# Tuning a minibinder against a DUF2505 protein

Target, a DUF2505 domain-containing protein from Myxococcota: MTAPANHGLLAPAMIKYTIEDDFDTDIDHYWELFFWDEAYNDGLYEALEIDRVVNEVTREGEGEALVVRRKITMTPRRDIPAIFKKIVGGGVTYVEDNVFTRRTNTVQVKIIPGFAPDKFQSGGRYIVKELGPRKVRRIFEGEVNCKIPLVGGKVEKHIVEEVKQSYRVTTDFTRRWLRDHPTQSAS

Starting minibinder: MKEELIKEALKEAKKYEKEYKKMKKEYKENPEKYKNNKKFLKKLSKLYFPIIMIYAVVSILSS

The two are predicted to dock like this:
């Protein structure tokens, strides 16, 4: 290791982070909320202040062989600078690309921004583990890199902070949802 | 044309930066007052987002 210690020129490009939370529900109900429950997702994305459009959803197989592929366009409800609108011709969007495998209870997540997509590598693994008949642990192992000169590190840090905040909102919303909508299988 | 867009971008960034720096100074001087204030922290984050977007645009236009 003889790399010079200067302004991050030789530092690792990817920021990696992990977010974990537990939920009082079974694994099948968790995936039902995540993919299919419209009221849950409408409420969640209102709480997140993100407009979403599901562009594509496919299902292959059944039971443990189930694979779900999903593409979602996300538009955060944020003030967009006039100069950005002038150059990009619209708001800030990104596409979330999901590949879910029921056998492993894992979603592979890829994030493709609408602006300068070649400057970004972002995504991760979304894993749900069964801890008991009515308890699951959701683990997101995320990564991000931004190659925009001079500001990439600040953009990366901002993205990580925003993702963490979004998971805090999601966790709070989901716990309230589960309290307010107990399942019959819970008895 | 790029130079004109860069000037316009930097002028717009100054608007957000004035308020952002003011709020960040308030937080730095009394973090116990603000660390649990969700409205304050949300506004601080909402001001930072357009700043970082503008500088990302300037960087791309300058390359």
């Amino acid at each position: 290791m003889t790399a010079p210690a200067n302004h991050g020129l030789l530092a690792p490009a990817m920021i990696k982070y992990t977010i974990e939370d537990d939920f009082d529900t079974d694994i099948d109900h968790y995936w039902e909320l995540f993919f299919w429950d419209e009221a849950y997702n409408d409420g969640l994305y209102e709480a997140l202040e993100i407009d979403r459009v599901v562009n594509e959803v496919t299902r292959e197989g059944e039971g443990e062989a189930l694979v779900v592929r999903r593409k979602i366009t996300m538009t955060p409800r944020r003030d967009i600078p006039a100069i950005f609108k002038k150059i990009v011709g619209g708001g800030v969007t990104y596409v979330e690309d999901n590949v879910f495998t029921r056998r492993t209870n894992t979603v592979q997540v890829k994030i493709i921004p609408g602006f300068a997509p070649d400057k970004f590598q972002s995504g991760g693994r979304y894993i749900v583990k069964e801890l008991g008949p009515r308890k699951v642990r959701r683990i997101f192992e995320g990564e991000v890199n931004c190659k925009i000169p001079l500001v990439g590190g600040k953009v990366e840090k901002h993205i990580v902070e925003e993702v963490k905040q979004s998971y805090r909102v999601t966790t709070d919303f989901t716990r309230r949802w589960l309290r307010d909508h107990p399942t019959q299988s819970a008895s | 044309m790029k130079e004109e867009l860069i000037k316009e971008a930097l002028k717009e960034a100054k608007k957000y930066e004035k308020e952002y720096k003011k709020m960040k100074k308030e937080y730095k001087e009394n973090p116990e007052k603000y660390k649990n204030n969700k409205k304050f922290l949300k506004k601080l984050s909402k001001l930072y987002f357009p700043i970082i977007m503008i500088y990302a645009v300037v960087s791309i236009l300058s390359s």

The site centres on a hydrophobic stretch of the target from Ile80 to Ile87, along with Phe115, Ile148, Pro149 and the helix carrying Val155 and His158. Charged residues, including Glu49, Arg78 and Glu162, border it. The binder docks through its first and third helices.

All structures and binding outcomes here come from computation, not experiment. Each candidate is compared with its parent, the best design so far, and every substitution is in the binder.

## 1. Positions 12, 42 and 53

Given p.Glu12Phe, p.Lys42Tyr and p.Met53Trp, predicted binding drops sharply. No reliable pose emerges. In the parent, Glu12 hydrogen-bonds to the target backbone at Ala82 and Ile83, Lys42 pairs with target Glu49, and Met53 nestles among target Ile80, Pro81, Phe84 and Val92. The aromatics may disrupt any of these, so the parent stays.

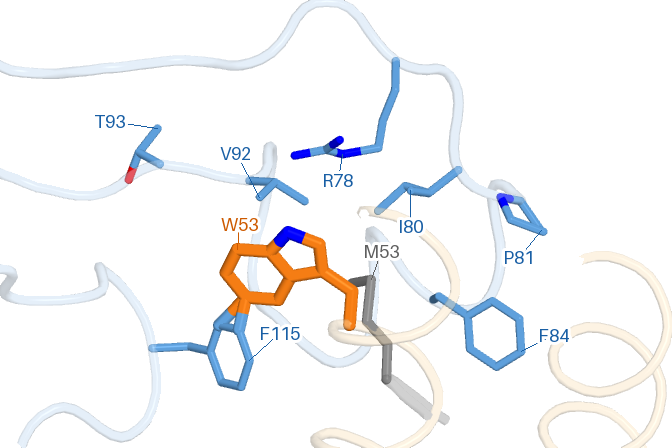
Position 53 with p.Met53Trp near target Ile80, Pro81, Phe84 and Val92, showing the old side chain in gray, the new in orange and target residues in blue. Here and below, any dashes link polar atoms that lie close in one sampled model; some don't hold up in repeat predictions, and the text doesn't count them.

## 2. Positions 5 and 57

The candidate with p.Leu5Gln and p.Val57Ala is predicted to fall far short of the parent. Leu5 normally rests against target Lys86, and Val57 against target Phe84. Both substitutions remove hydrophobic surface, which may be why the candidate cannot be docked with confidence. Neither is kept.

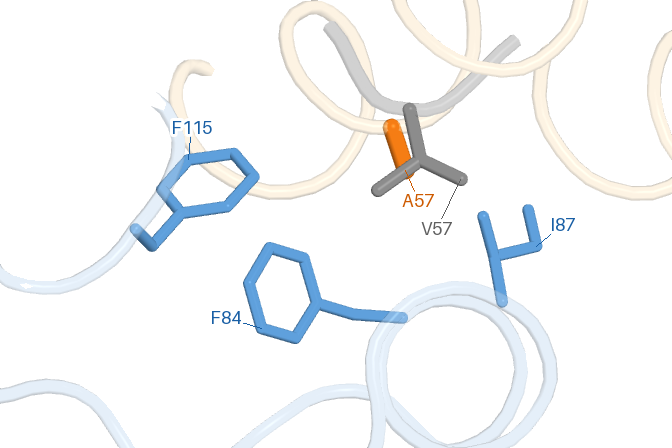
The p.Val57Ala substitution beside target Phe84, Ile87 and Phe115.

## 3. Positions 9 and 50

According to the prediction, p.Ala9Lys and p.Pro50Gly make the binder much worse at holding the target. Its placement becomes uncertain. Lysine brings length and charge to a spot that faces target Ile83, while glycine removes the ring that meets target Pro81. Either could be responsible, and both are dropped.

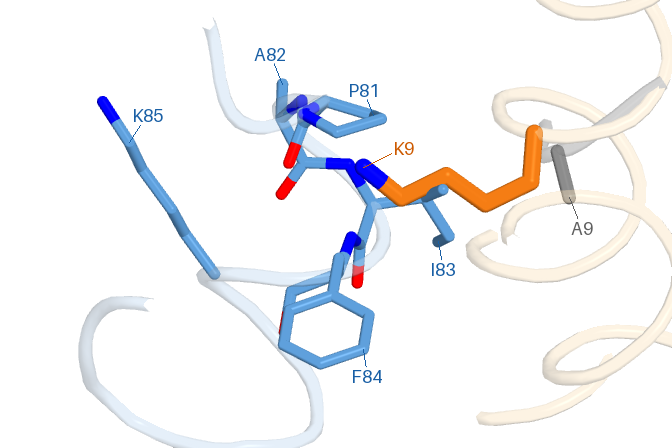
The p.Ala9Lys variant laid onto the parent's pose, near target Ala82, Ile83 and Phe84.

## 4. Positions 49 and 52

With p.Phe49Ser and p.Ile52Leu, predicted binding rises. Phe49 lay against target Arg78, Val92 and His158; serine still touches His158 and now hydrogen-bonds to Arg78. At position 52, leucine keeps target Lys154 and trades Val155 for His158. A small polar residue may suit this charged edge better than a ring, though the leucine could also contribute. This candidate becomes the parent.

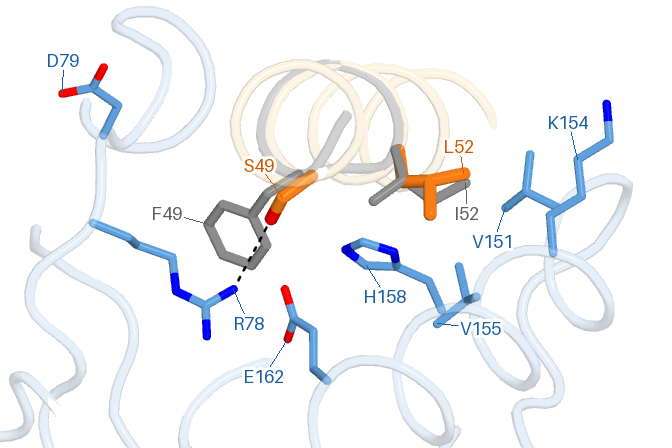
The p.Phe49Ser and p.Ile52Leu substitutions among target Arg78, Lys154, Val155 and His158.

## 5. Positions 50 and 63

The candidate carrying p.Pro50Ile and p.Ser63Glu outperforms the parent in the model. Ile50 retains target Pro81 and also reaches Asp79, and removing proline may steady the third helix. Where Ser63 had no lasting contact, glutamate forms a salt bridge with target Lys119 and leans on Pro149. Both carry forward.

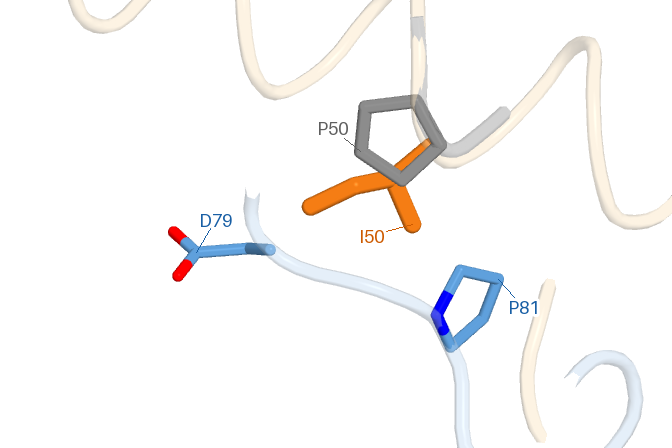
The p.Pro50Ile substitution beside target Asp79 and Pro81.

## 6. Positions 12 and 55

Introducing p.Glu12Tyr and p.Tyr55Gln is expected to loosen the binder's hold. Tyr12 touches target Pro81 and Ile83 but lacks glutamate's backbone hydrogen bonds. Binder Tyr16 gains Pro81, yet Leu5, Glu8 and Ala9 each lose a contact, suggesting that the first helix shifts. Position 55 only grazes target Val151 either way. The parent stays.

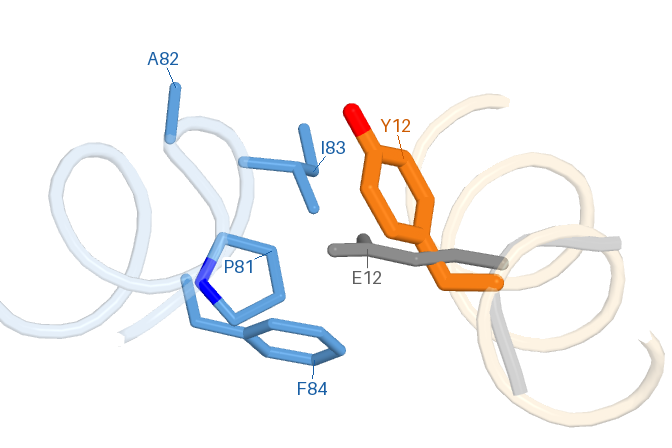
The p.Glu12Tyr substitution facing target Pro81, Ala82 and Ile83.

## 7. Positions 15, 46 and 56

Given p.Lys15Gly, p.Lys46Asn and p.Ala56Ser, computed binding strengthens. Asn46 hydrogen-bonds to target Asp79, whereas the parent's lysine has no stable partner. Ser56 touches target Ile148 as alanine did, and position 15 stays off the interface. Binder Ser49 also moves its hydrogen bonding from target Arg78 to His158 and Glu162. This polar network may explain the gain, but no substitution is isolated. All three enter the parent.

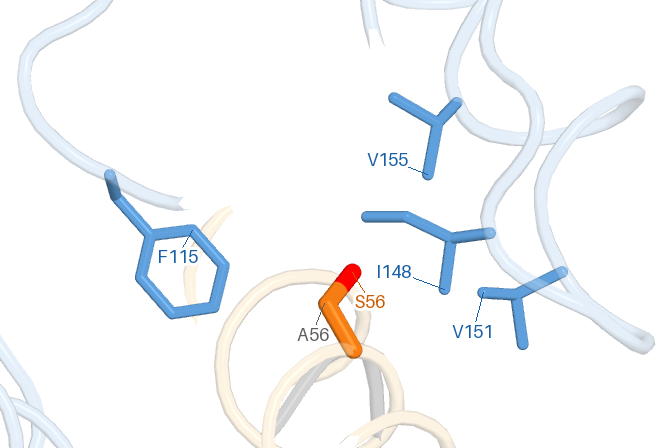
The p.Ala56Ser substitution near target Phe115, Ile148 and Val155.

## 8. Positions 23 and 39

The candidate with p.Met23Ala and p.Lys39Glu performs like the parent in the prediction. Neither position engages the target before or after, which probably explains why even a charge reversal is tolerated. Neither is adopted.

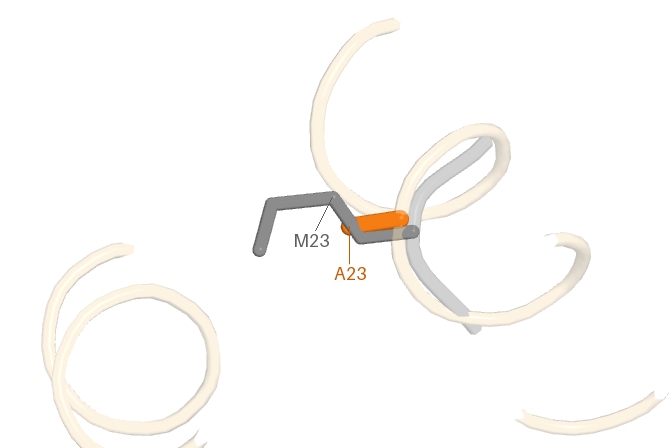
The p.Met23Ala substitution, with no target residue close enough to draw.

## 9. Positions 54 and 60

In the model, p.Ile54Val and p.Ile60Lys make the binder worse at holding the target. Val54 keeps target Pro81 and Ile83 with a smaller side chain. Lys60 keeps target Phe115 but loses Ile148, and binder Glu63 slips off Pro149. A charge on this hydrophobic patch is a plausible cause. The parent is retained.

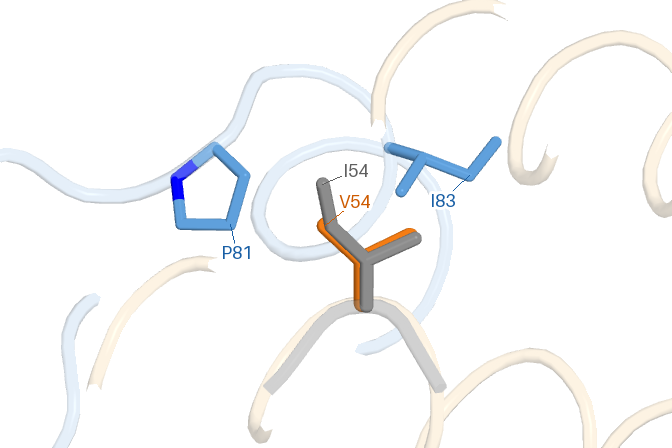
The p.Ile54Val substitution against target Pro81 and Ile83.

## 10. Positions 5 and 61

With p.Leu5Val and p.Leu61Asp, predicted binding drops. Leu5 spans target Lys86 and Ile87, but the shorter valine reaches only Ile87. Asp61 gives up leucine's faint touch on Ile87. The salt bridge from binder Glu8 to Lys86 also disappears, as does Ala9's contact with target Ile83, so the first helix seems less well seated. Both are discarded.

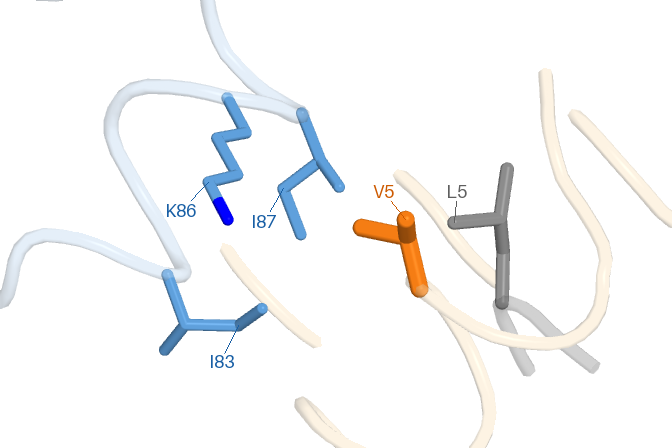
The p.Leu5Val substitution near target Ile83, Lys86 and Ile87.

## 11. Positions 12, 23 and 50

The candidate combining p.Glu12Ala, p.Met23Ala and p.Ile50Asp is predicted to match the parent. Ala12 loses the backbone hydrogen bonds and just brushes target Ile83, while position 23 remains remote. Asp50 trades contact with target Asp79 for a salt bridge to Arg78 and keeps Pro81. Binder Asn46 also engages Arg78, although Ser49 loses its bonds to His158 and Glu162. Gains and losses may cancel, and the parent stays.

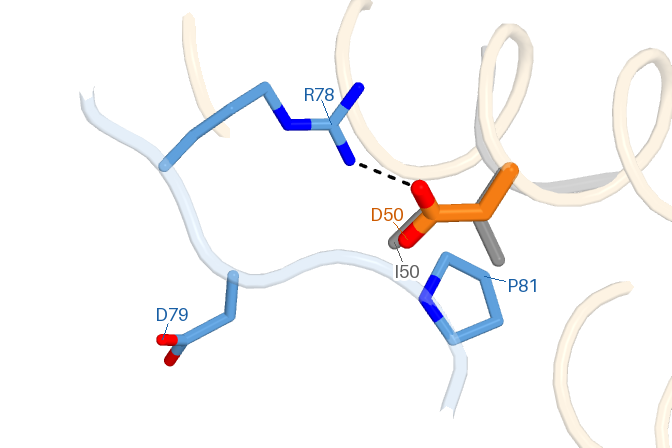
The p.Ile50Asp substitution beside target Arg78, Asp79 and Pro81.

## 12. Positions 46, 54 and 63

According to the prediction, p.Asn46Asp, p.Ile54Phe and p.Glu63Pro weaken the binder's grip. Asp46 exchanges the hydrogen bond to target Asp79 for a salt bridge with Arg78, and Phe54 adds target Phe84 to Pro81 and Ile83. However, Pro63 loses both target Lys119 and Pro149, and binder Leu5, Glu8 and Ala9 shed contacts. These losses appear to outweigh the gains, and nothing is kept.

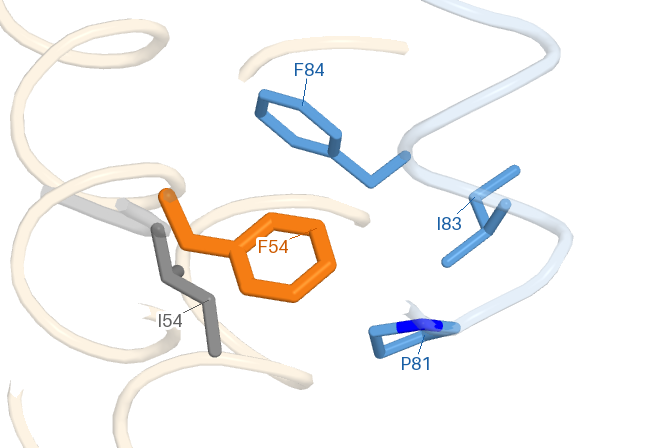
The p.Ile54Phe substitution among target Pro81, Ile83 and Phe84.

## 13. Positions 52 and 56

Given p.Leu52Gln and p.Ser56Met, modelled binding falls. Leu52 sits against target Lys154, Val155 and His158, whereas the polar glutamine only skims the first two. Met56 adds Val155 to the existing Ile148 contact, but it may crowd the spot or simply fail to compensate. The parent stays.

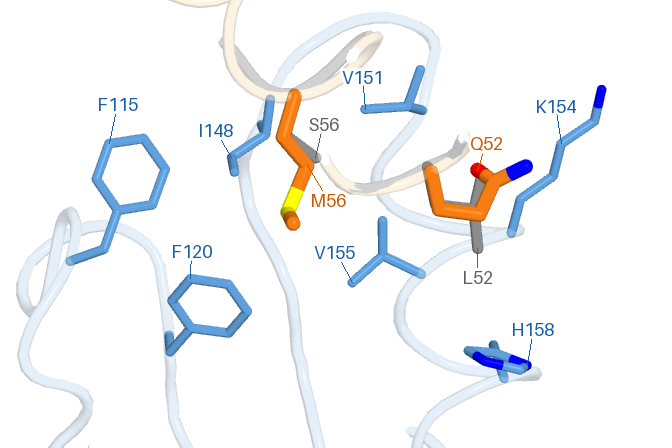
The p.Leu52Gln and p.Ser56Met substitutions near target Ile148, Lys154, Val155 and His158.

## 14. Positions 45 and 59

The candidate with p.Ser45Asn and p.Ser59Ala is computed to bind about as well as the parent. Ser45 hardly reaches target His158, while asparagine hydrogen-bonds to Glu162. Ala59 still touches target Pro149 but cannot make serine's hydrogen bond to its backbone. One bond may offset the other. Neither substitution carries forward.

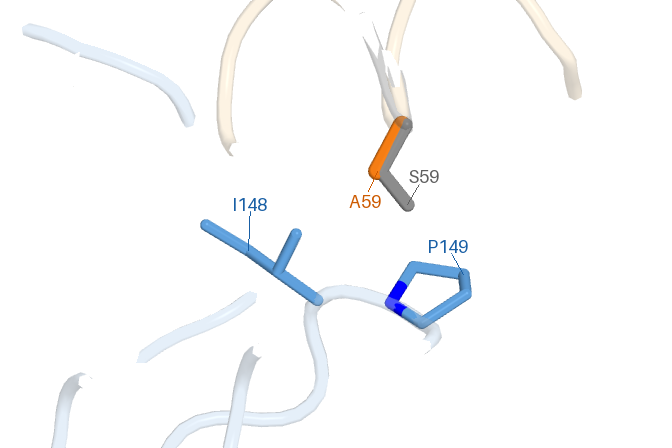
The p.Ser59Ala substitution beside target Ile148 and Pro149.

## 15. Positions 9 and 12

In the prediction, p.Ala9Leu and p.Glu12Gln leave the binder worse at holding the target. Leu9 extends from target Ile83 to Ile87, but Gln12 loses the backbone hydrogen bonds, and binder Leu5 and Glu8 let go of target Lys86. The larger leucine may displace the helix, or glutamine may be a poorer partner for backbone amides. The parent is unchanged.

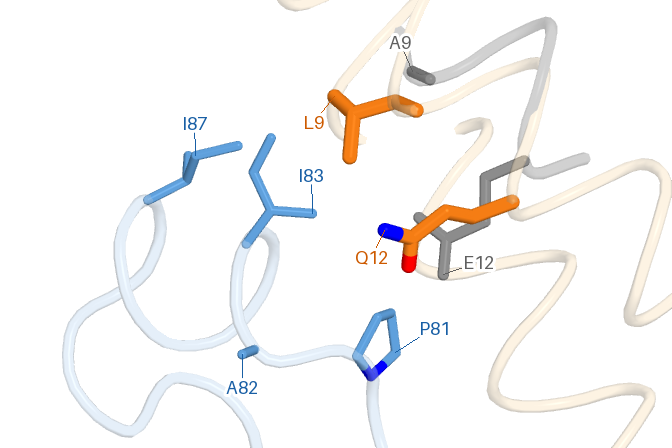
The p.Ala9Leu and p.Glu12Gln substitutions facing target Pro81, Ala82, Ile83 and Ile87.

## 16. Positions 8, 42 and 53

With p.Glu8Phe, p.Lys42Ala and p.Met53Phe, predicted binding drops steeply. Phe8 still meets target Ile83, but the salt bridges from position 8 to target Lys86 and from position 42 to target Glu49 are gone. Phe53 keeps target Phe84 while leaving Ile80 and Pro81 for Val88 and Phe115. A rigid ring may fit less well than flexible methionine, though the lost charge pairs could matter as much. The parent stays.

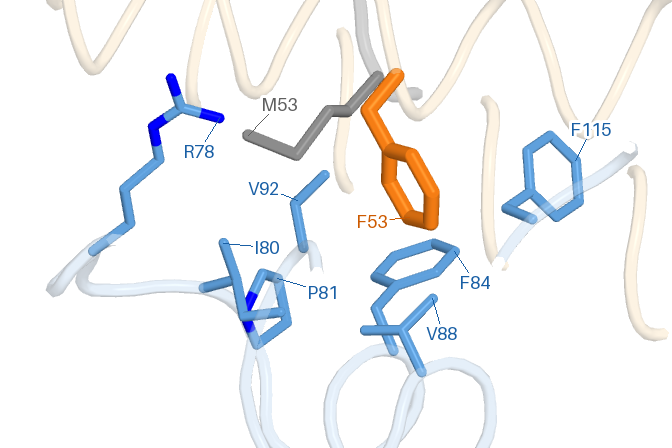
The p.Met53Phe substitution among target Ile80, Pro81, Phe84, Val88 and Phe115.

## The resulting design

The best design comes from candidate 7 and carries p.Lys15Gly, p.Lys46Asn, p.Phe49Ser, p.Pro50Ile, p.Ile52Leu, p.Ala56Ser and p.Ser63Glu. It is predicted to bind far better than the starting design, with a confidently modelled interface.

Final sequence: MKEELIKEALKEAKGYEKEYKKMKKEYKENPEKYKNNKKFLKKLSNLYSIILMIYSVVSILSE

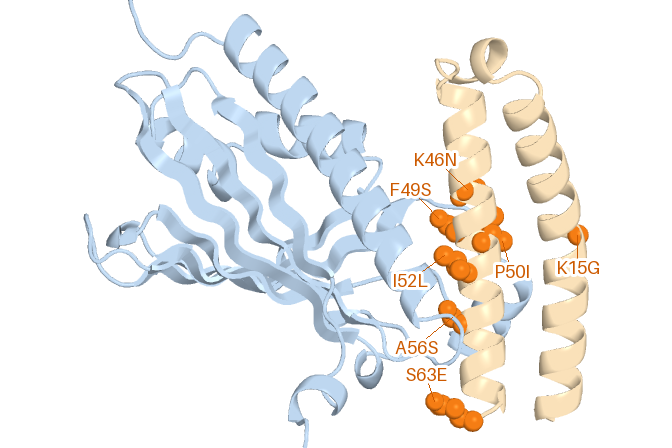
The final complex, with the target in pale blue, the binder in pale orange and side chains that differ from the start as orange spheres.

## What this target wants

Because substitutions come in groups, each preference is an inference. The predictions favor an aliphatic core on the binder's third helix: Met53, Ile54 and Val57 over target Ile80 to Phe84, Leu52 against target Val155 and His158, and Ile60 on target Phe115 and Ile148. Binder position 56 does well with a small side chain.

Around that core, they favor polar partners: Asn46 for target Asp79, Ser49 for target His158 and Glu162, Lys42 for target Glu49, and Glu63 for target Lys119. Binder position 50 should cover target Pro81, with isoleucine or possibly aspartate.

On the first helix, they favor Leu5, Glu8 and a small Ala9 along target Ile83, Lys86 and Ile87. Glu12 is the safest choice against the target backbone, although alanine is tolerated alongside Asp50.

The predictions weigh against aromatics at binder positions 12 and 53, bulk at 9, shorter or polar replacements for hydrophobic anchors, and giving up salt bridges without compensation.